Interviewer: The target is the tRNA threonylcarbamoyladenosine biosynthesis protein TsaE.

Its sequence is: MKLIINSLEQMNQLAGRLADLAQPEDVYLLKGDLGAGKTTFSQFFGKALGVTKTINSPTFTIIKSYSGRIPFHHMDCYRLEDGDEDLGFDDYFYSEGVTLVEWPQMIEDFLPSNYLTLMIERISDDSRQVTVTAQGEHYEKLLEALDDEVTSY

The starting minibinder is: PPPPKDMTPEQLIAFIRDLLRNGILTPMERYMLKRAIKYLEAGASPELHAEIAETVAEIEDKQ

Backbone model:
Amino acid sequence: MKLIINSLEQMNQLAGRLADLAQPEDVYLLKGDLGAGKTTFSQFFGKALGVTKTINSPTFTIIKSYSGRIPFHHMDCYRLEDGDEDLGFDDYFYSEGVTLVEWPQMIEDFLPSNYLTLMIERISDDSRQVTVTAQGEHYEKLLEALDDEVTSY
Amino acid sequence: PPPPKDMTPEQLIAFIRDLLRNGILTPMERYMLKRAIKYLEAGASPELHAEIAETVAEIEDKQ
């Protein structure tokens, strides 16, 4: 699935639709360069789950967890210094919540077998291309549901 | 002792070292606390100091 996003409101709508579909133990990977909009998406996603606390990009924290409709684990691996060490990632991936992973390449050996991936690529100052791919039957069905709702934009 | 949010950087470092020595910590918590000391020693901004203090308080509450 590929989308062109031309405003913050359209990014918010995409994040809201994914949040409506989120289930316990879901893992969503966010890929893209610095400034592509990964943290903005994460903030919209968390708000749509009903998180009331301010969601900030972790400066020192690898994972920050929030209370929403289901628990929300926001993971940012950009500054992980010893990326080949298992820090107990499964405690989050197989929790009763959803985990959103920025810079998943840093922990590739510790990712679960199945996940949804969003690649956010800058086209211009005001636009992004978002490519959504699924790995595993659960995420293929989730992607179909997401595609049906979003392609009517 | 004051709650972590009211600690000076030096007090917070000492508190974190006590947690690392005596606490029951996951691998992720231990990693984060070690990084927190590094940032506090380097002169963390008020915003980073507050984030560290909040994280430390959450870990301490689980003890």
């Amino acid at each position: 699935m590929k989308l062109i996003i031309n405003s913050l409101e359209q990014m918010n709508q995409l994040a809201g639709r994914l949040a409506d579909l989120a289930q316990p133990e879901d893992v969503y990977l966010l890929k893209g360069d610095l400034g592509a909009g990964k943290t903005t998406f994460s903030q919209f996603f968390g708000k749509a789950l009903g998180v009331t606390k301010t969601i900030n990009s972790p400066t020192f924290t690898i994972i920050k967890s929030y209370s929403g409709r289901i628990p929300f684990h926001h993971m940012d691996c950009y500054r992980l210094e010893d990326g080949d060490e298992d820090l107990g990632f499964d405690d989050y991936f197989y929790s009763e919540g959803v985990t959103l992973v920025e810079w998943p390449q840093m922990i590739e050996d510790f990712l679960p077998s199945n996940y949804l991936t969003l690649m956010i690529e800058r086209i211009s100052d005001d636009s992004r291309q978002v490519t959504v791919t699924a790995q595993g039957e659960h995420y293929e069905k989730l992607l179909e549901a997401l595609d049906d709702e979003v392609t009517s934009y | 002792p004051p709650p972590p949010k009211d600690m000076t950087p030096e007090q917070l470092i000492a508190f974190i070292r006590d947690l690392l020595r005596n606490g029951i910590l996951t691998p992720m918590e231990r990693y984060m606390l070690k990084r927190a000391i590094k940032y506090l020693e380097a002169g963390a901004s008020p915003e980073l100091h507050a984030e560290i203090a909040e994280t430390v308080a959450e870990i301490e509450d689980k003890q």

Designer: Every structure and binding outcome we discuss is a computational prediction, not a measurement.

Interviewer: The first mutant changes the binder's second helix with P27K and R35N. What happens?

Designer: Predicted binding is about the same, so the starting design stays. Lysine at 27 rests against target L87, as the proline does. Asparagine at 35 gives up the arginine's packing and hydrogen bond with target F60, and binder E54 loses its salt bridge to target K64. The contacts don't explain why those losses are tolerated.

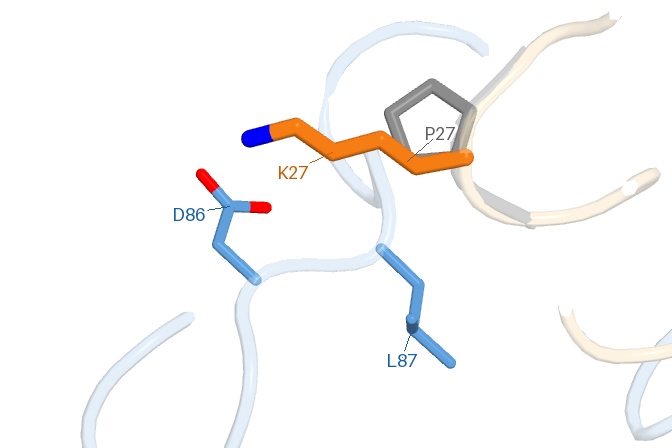
P27K beside target D86 and L87, with the old side chain in gray, the new one in orange and target residues in blue. Dashes in these pictures mark polar contacts in a single prediction; the text follows the consensus of the predictions, so the two can differ.

Interviewer: What about K38E with Y39F, further along that helix?

Designer: Predicted affinity hardly moves, and neither is kept. Reversing the charge at 38 turns a salt bridge with target E81 into a meeting of like charges, but binder R35 now pairs with E81, which may compensate. Position 39 lies against target F60 with or without its hydroxyl.

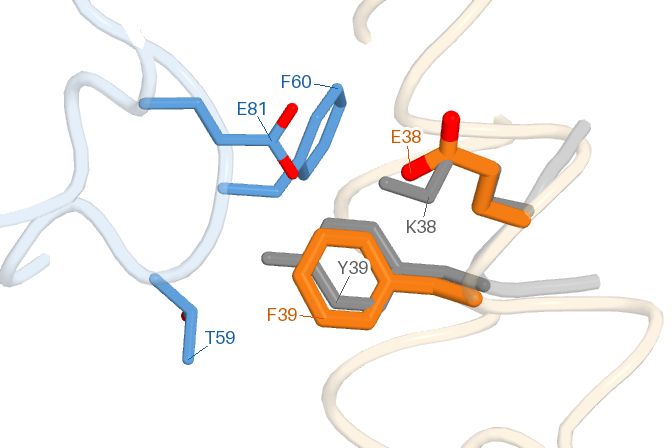
K38E and Y39F with target T59, F60 and E81.

Interviewer: And M32Q alone, in the middle of the same helix?

Designer: The modelled interface improves, making this the best design so far. Methionine only packs against target F60 and T61. Glutamine keeps the T61 contact and hydrogen-bonds to that residue's backbone, which suggests that this stretch of the target offers backbone groups to a polar partner. Elsewhere, binder R35 gains a salt bridge to target E81 and binder E51 reaches target T59, while binder E54 loses its bridge to target K64.

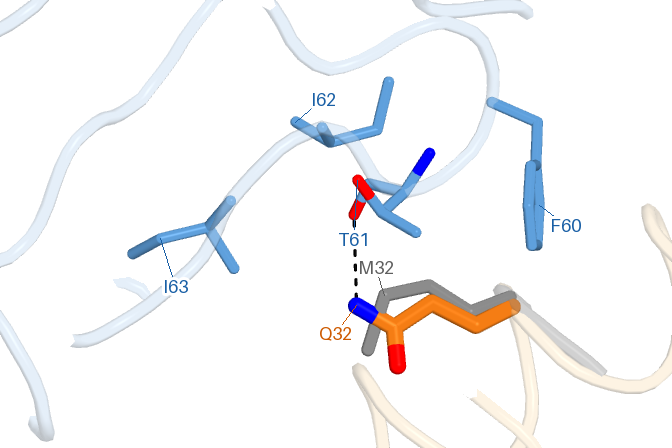
M32Q alongside target F60, T61, I62 and I63.

Interviewer: With Q32 in place, what does E58D do in the binder's third helix?

Designer: It leaves predicted binding essentially unchanged, so E58 stays. The glutamate only grazes target K53, and the shorter aspartate makes no lasting contact, so there seems little to lose. Binder E54 picks up a salt bridge to that lysine without evident benefit.

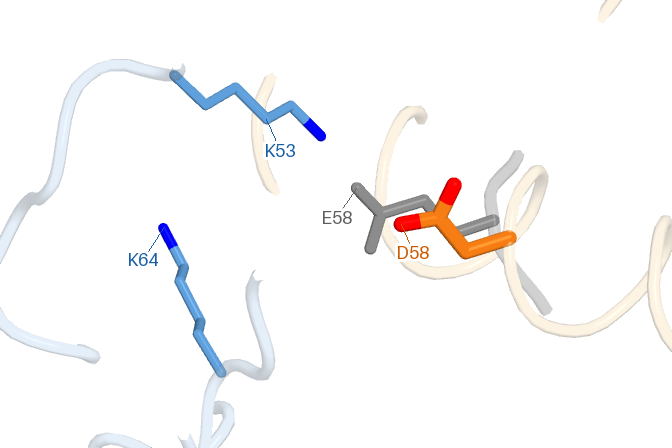
E58D with target K53 and K64.

Interviewer: How does I52F fare, also in the third helix?

Designer: Predicted binding is stronger, and F52 is carried forward. Isoleucine reaches only target F60, whereas the larger ring covers both F60 and T61. Binder Q32 also gains a hydrogen bond to the backbone of target I63, and binder R35 to that of target F60, while binder E51 shifts its packing from target T59 to P58. The ring may seat this target loop better against both helices.

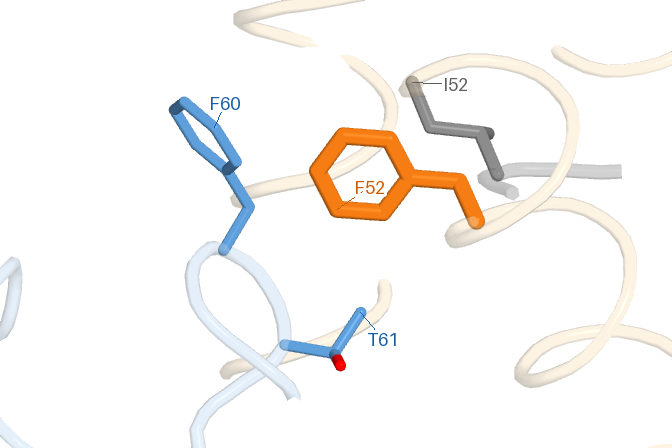
I52F next to target F60 and T61.

Interviewer: What if binder position 35 takes a ring, with R35F?

Designer: Predicted affinity is lower, so the arginine remains. It hydrogen-bonds to the backbones of target F60 and R79 and pairs with target E81, where phenylalanine offers only packing on F60 and E81. Binder E51 also loses contacts with target P58, T59 and T61. Since the mutant containing R35N tolerates losing the arginine, the cost may lie in how the ring fits this particular design.

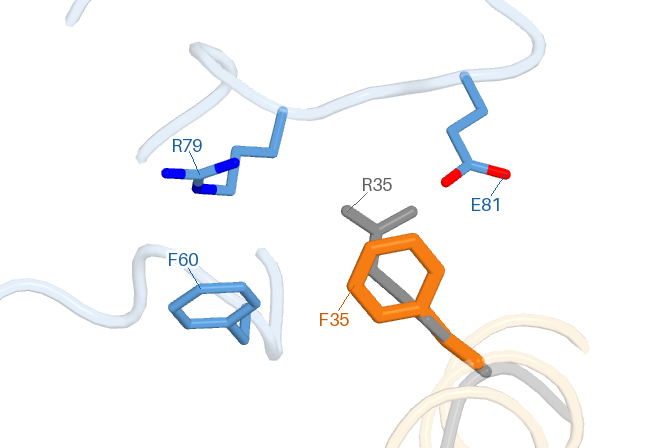
R35F among target F60, R79 and E81.

Interviewer: What comes of E51Y in the third helix?

Designer: The modelled interface deteriorates sharply, and the change is dropped. The glutamate packs against target P58 and T61 and hydrogen-bonds to the target backbone at T59, F60 and T61, as well as to the T61 side chain. Tyrosine holds on to T61 alone. A compact carboxylate can accept hydrogen bonds from several directions within a loop, which a bulky phenol probably cannot match.

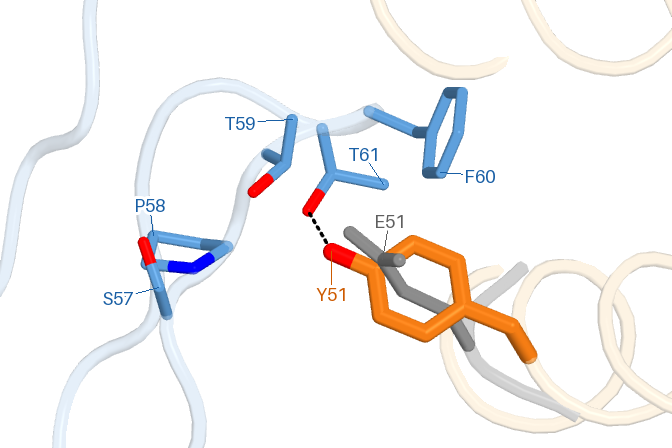
E51Y at the target loop from S57 to T61.

Interviewer: Suppose the binder takes Y31F and Q32M together.

Designer: Predicted binding is much weaker, so both are discarded. Phenylalanine at 31 keeps the tyrosine's packing on target L80 and L87 and adds I62. Methionine at 32 touches target T61 and I63 but cannot reproduce glutamine's hydrogen bonds to their backbones. I suspect that loss, although the pair doesn't isolate it, and the salt bridge between binder R35 and target E81 goes too.

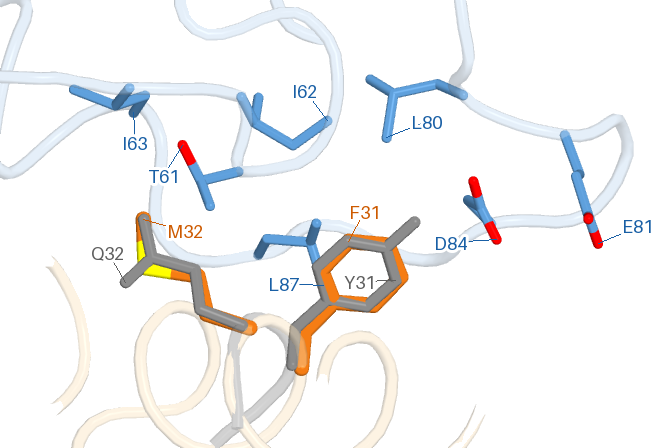
Y31F and Q32M with target residues including T61, I62, I63, L80 and L87.

Interviewer: And D61R, near the binder's C-terminus?

Designer: There is no real shift in predicted affinity, and D61 stays. The aspartate has no consistent partner on the target. Arginine comes close to target K53, a like charge, and binder E51 slips off target P58, but neither seems to matter much.

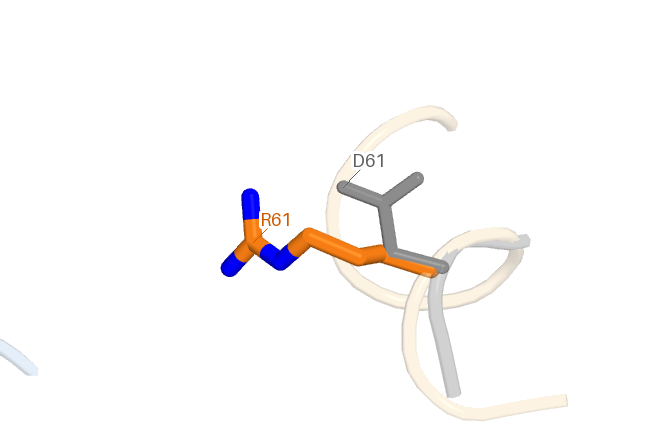
D61R, with no target residue near enough to be drawn.

Interviewer: Back in the second helix, what does Y31M do?

Designer: It is predicted to diminish binding, so Y31 is retained. Methionine keeps the contact with target L87 but trades target L80 for I62. Meanwhile binder M28 loses its own contact with I62, and binder R35 its salt bridge to target E81. A flexible hydrophobic chain here may unsettle its neighbours without offering a polar interaction in return.

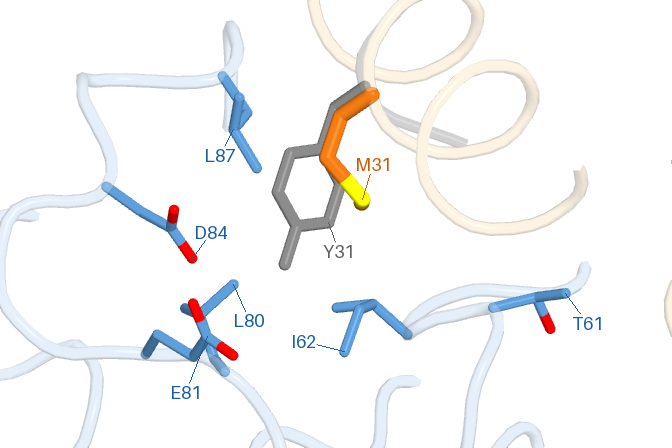
Y31M with target residues including I62, L80, E81 and L87.

Interviewer: How about Y31K combined with E58D?

Designer: Predicted affinity is higher, and both enter the best design so far. Lysine at 31 loses target L80 but still lies along L87, and its amine forms a salt bridge with target E85. That plausibly suits a loop mixing leucines with acidic residues. Binder E58 by now bridges target K53 and K64, and aspartate keeps only K64. Binder R35 exchanges its bridge to target E81 for packing on I62 and R79. The earlier neutral result for E58D points toward K31, but it comes from a different background.

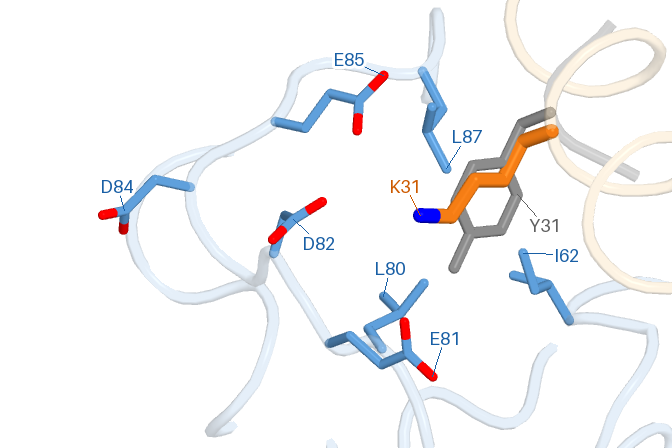
Y31K amid target residues including L80, D84, E85 and L87.

Interviewer: From that design, what do K34R and R35S do in the second helix?

Designer: The modelled interface is about as good as before, and neither is adopted. Position 34 doesn't engage the target with either side chain. Serine at 35 merely brushes target F60, giving up the arginine's hydrogen bonds and packing around target F60, I62 and R79, while binder K31 gains contact with I62. Arginine at 35 apparently contributes less than its contacts suggest.

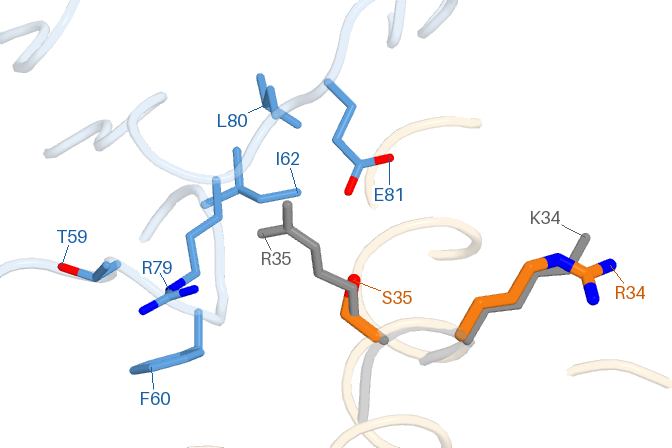
K34R and R35S with target residues including F60, I62 and R79.

Interviewer: What happens with K31V plus E51K?

Designer: Predicted binding becomes far weaker, and the mutant is set aside. Valine at 31 keeps target L87 but has no charge for target E85. Lysine at 51 leaves target T61, packing on target N56 and hydrogen-bonding to the S57 backbone instead. Each change removes a polar interaction, so either or both could be responsible.

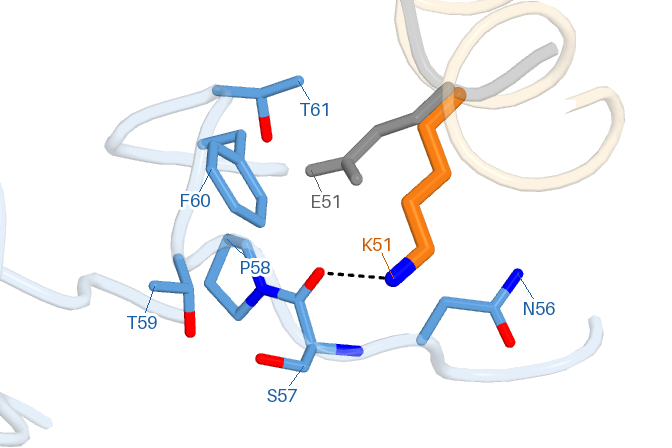
E51K beside the target stretch from N56 to T61.

Interviewer: And Q32M on its own?

Designer: That is predicted to diminish binding greatly, so Q32 stays. Hydrogen bonds to the backbones of target T61 and I63 give way to simple packing on the same residues, and binder E54 loses contact with target K64. Methionine is similar in length to glutamine, so this single change points to the amide as the important feature.

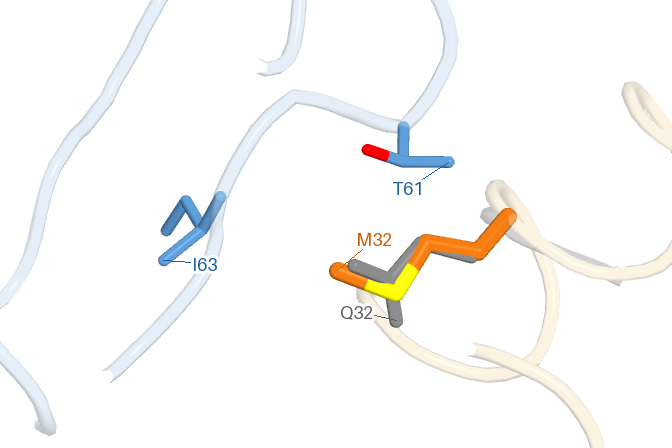
Q32M facing target T61 and I63.

Interviewer: What about a branched side chain there, Q32I?

Designer: Predicted affinity is much lower, and glutamine again remains. Isoleucine only skims target T61, I62 and I63. Its side chain cannot hydrogen-bond and is probably too short to pack well across this gap.

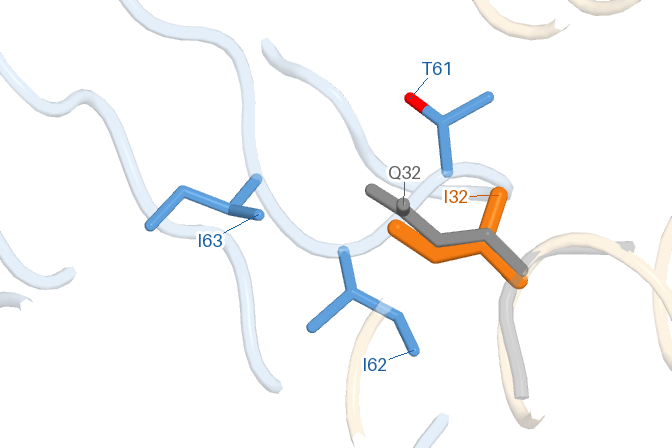
Q32I with target T61, I62 and I63.

Interviewer: In the binder's third helix, how do F52I and D58P fare together?

Designer: The modelled interface deteriorates badly, so neither is kept. Isoleucine at 52 holds target F60 but loses T61, and proline at 58 loses the salt bridge to target K64. Hydrogen bonds from binder E51 to target T61 and from binder R35 to target R79 also disappear. Proline can distort a helix, so I can't assign the whole cost to the missing ring.

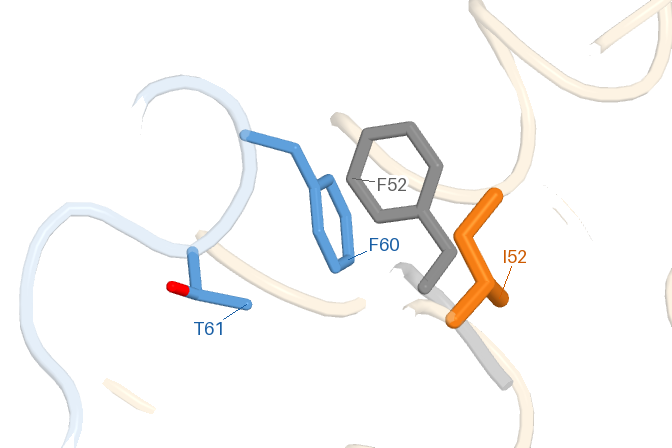
F52I against target F60 and T61.

Interviewer: And the pair K31R and F52L?

Designer: Predicted binding is far weaker, leaving the best design so far as it is. Arginine at 31 reproduces the lysine's salt bridge to target E85 and its packing on L87. Leucine at 52, however, loses target F60 and scarcely reaches T61, which makes it the likelier cause.

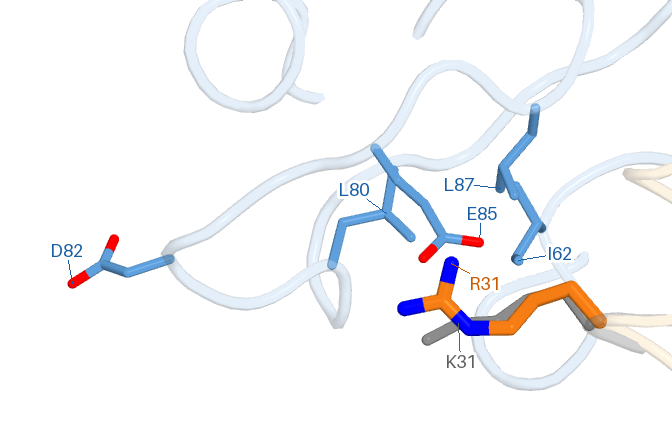
K31R with target residues including E85 and L87.

Interviewer: What does F52M do alone?

Designer: Predicted affinity is lower, and F52 stays. Methionine makes only glancing contact with target F60 and T61, where phenylalanine packs against both. Hydrophobicity alone seems insufficient, and the broad, rigid face of a ring probably fits this loop better.

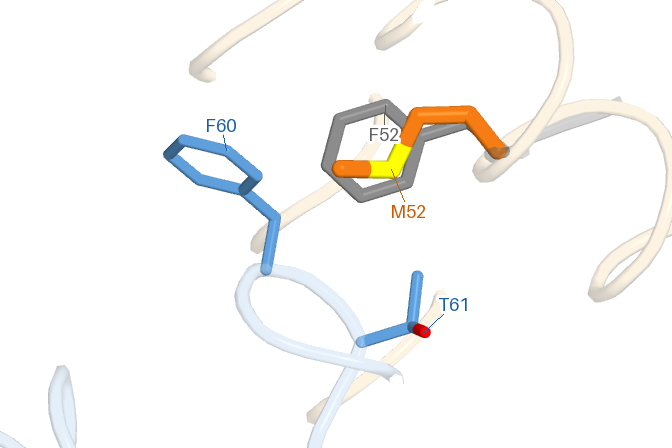
F52M near target F60 and T61.

Interviewer: What if R35F and D61R now come together?

Designer: The pair is predicted to boost binding, and both are kept. Phenylalanine at 35 gives up hydrogen bonds to the target backbone but packs on target I62, R79 and L80, and binder K31 gains I62. Position 61 has no stable target contact before or after. Binder E51 loses its hold on target T61, and binder E54 its packing on target K64.

In the earlier design with Y31, R35F alone is unfavorable and its ring sits on target F60 and E81. Replacing that tyrosine may have freed target L80 for the ring, though no mutant tests this directly or separates R35F from D61R in this background.

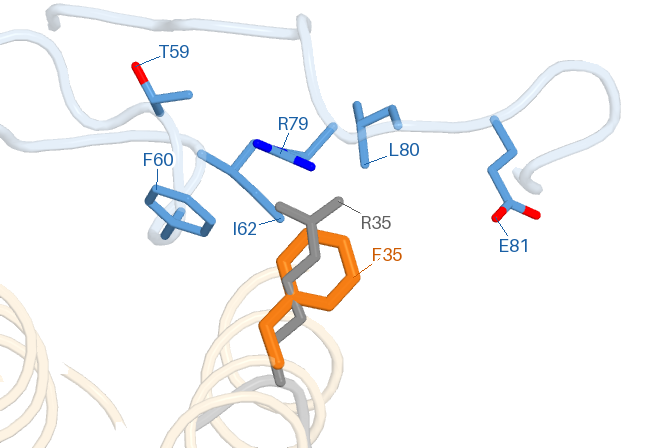
R35F with target residues including F60, I62, R79 and L80.

Interviewer: Which design is best overall?

Designer: That one, with far stronger predicted binding than the start and a confidently modelled interface. It carries Y31K, M32Q, R35F, I52F, E58D and D61R.

Its sequence is: PPPPKDMTPEQLIAFIRDLLRNGILTPMERKQLKFAIKYLEAGASPELHAEFAETVADIERKQ

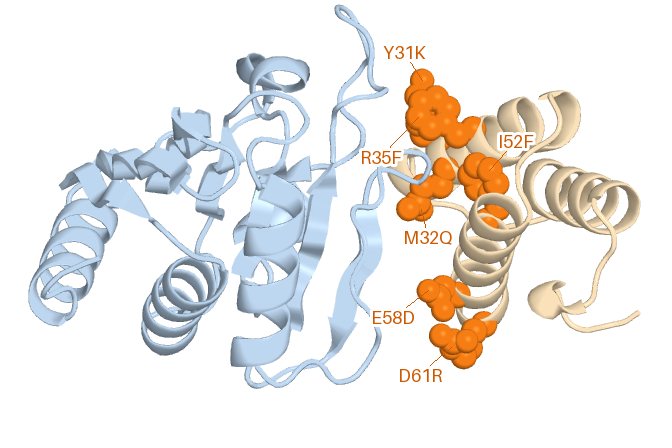
The whole final complex, with the target pale blue, the binder pale orange and side chains that differ from the start as orange spheres.

Interviewer: So what does this target want from a binder?

Designer: The predictions favor a binder that engages the target's F60 to I63 stretch with both hydrogen bonds and packing. Single changes give the clearest support to glutamine at binder position 32, bonding to the backbones of target T61 and I63, and phenylalanine at 52, covering target F60 and T61. Binder Y39 and L48 also surround F60.

Alongside, binder M28 packs into target I62, I63, L87, F89 and Y92 and shares a backbone hydrogen bond with L87, though no mutant tests it. Binder P27 also rests on L87. At binder position 31, the favored design has a long, positively charged side chain that packs on target I62 and L87 and reaches an acidic residue, target D84 in the final model and E85 earlier. With that lysine present, a ring at 35 fits against target I62, R79 and L80. Binder E54 adds a salt bridge to target K64.

The predictions argue against methionine or isoleucine at binder position 32, aliphatic replacements for the ring at 52, and methionine at 31. They also favor keeping binder E51, since both mutants that replace it fare much worse, even though it has no steady contact in the final model. As position 35 suggests, a side chain is best judged together with its neighbours.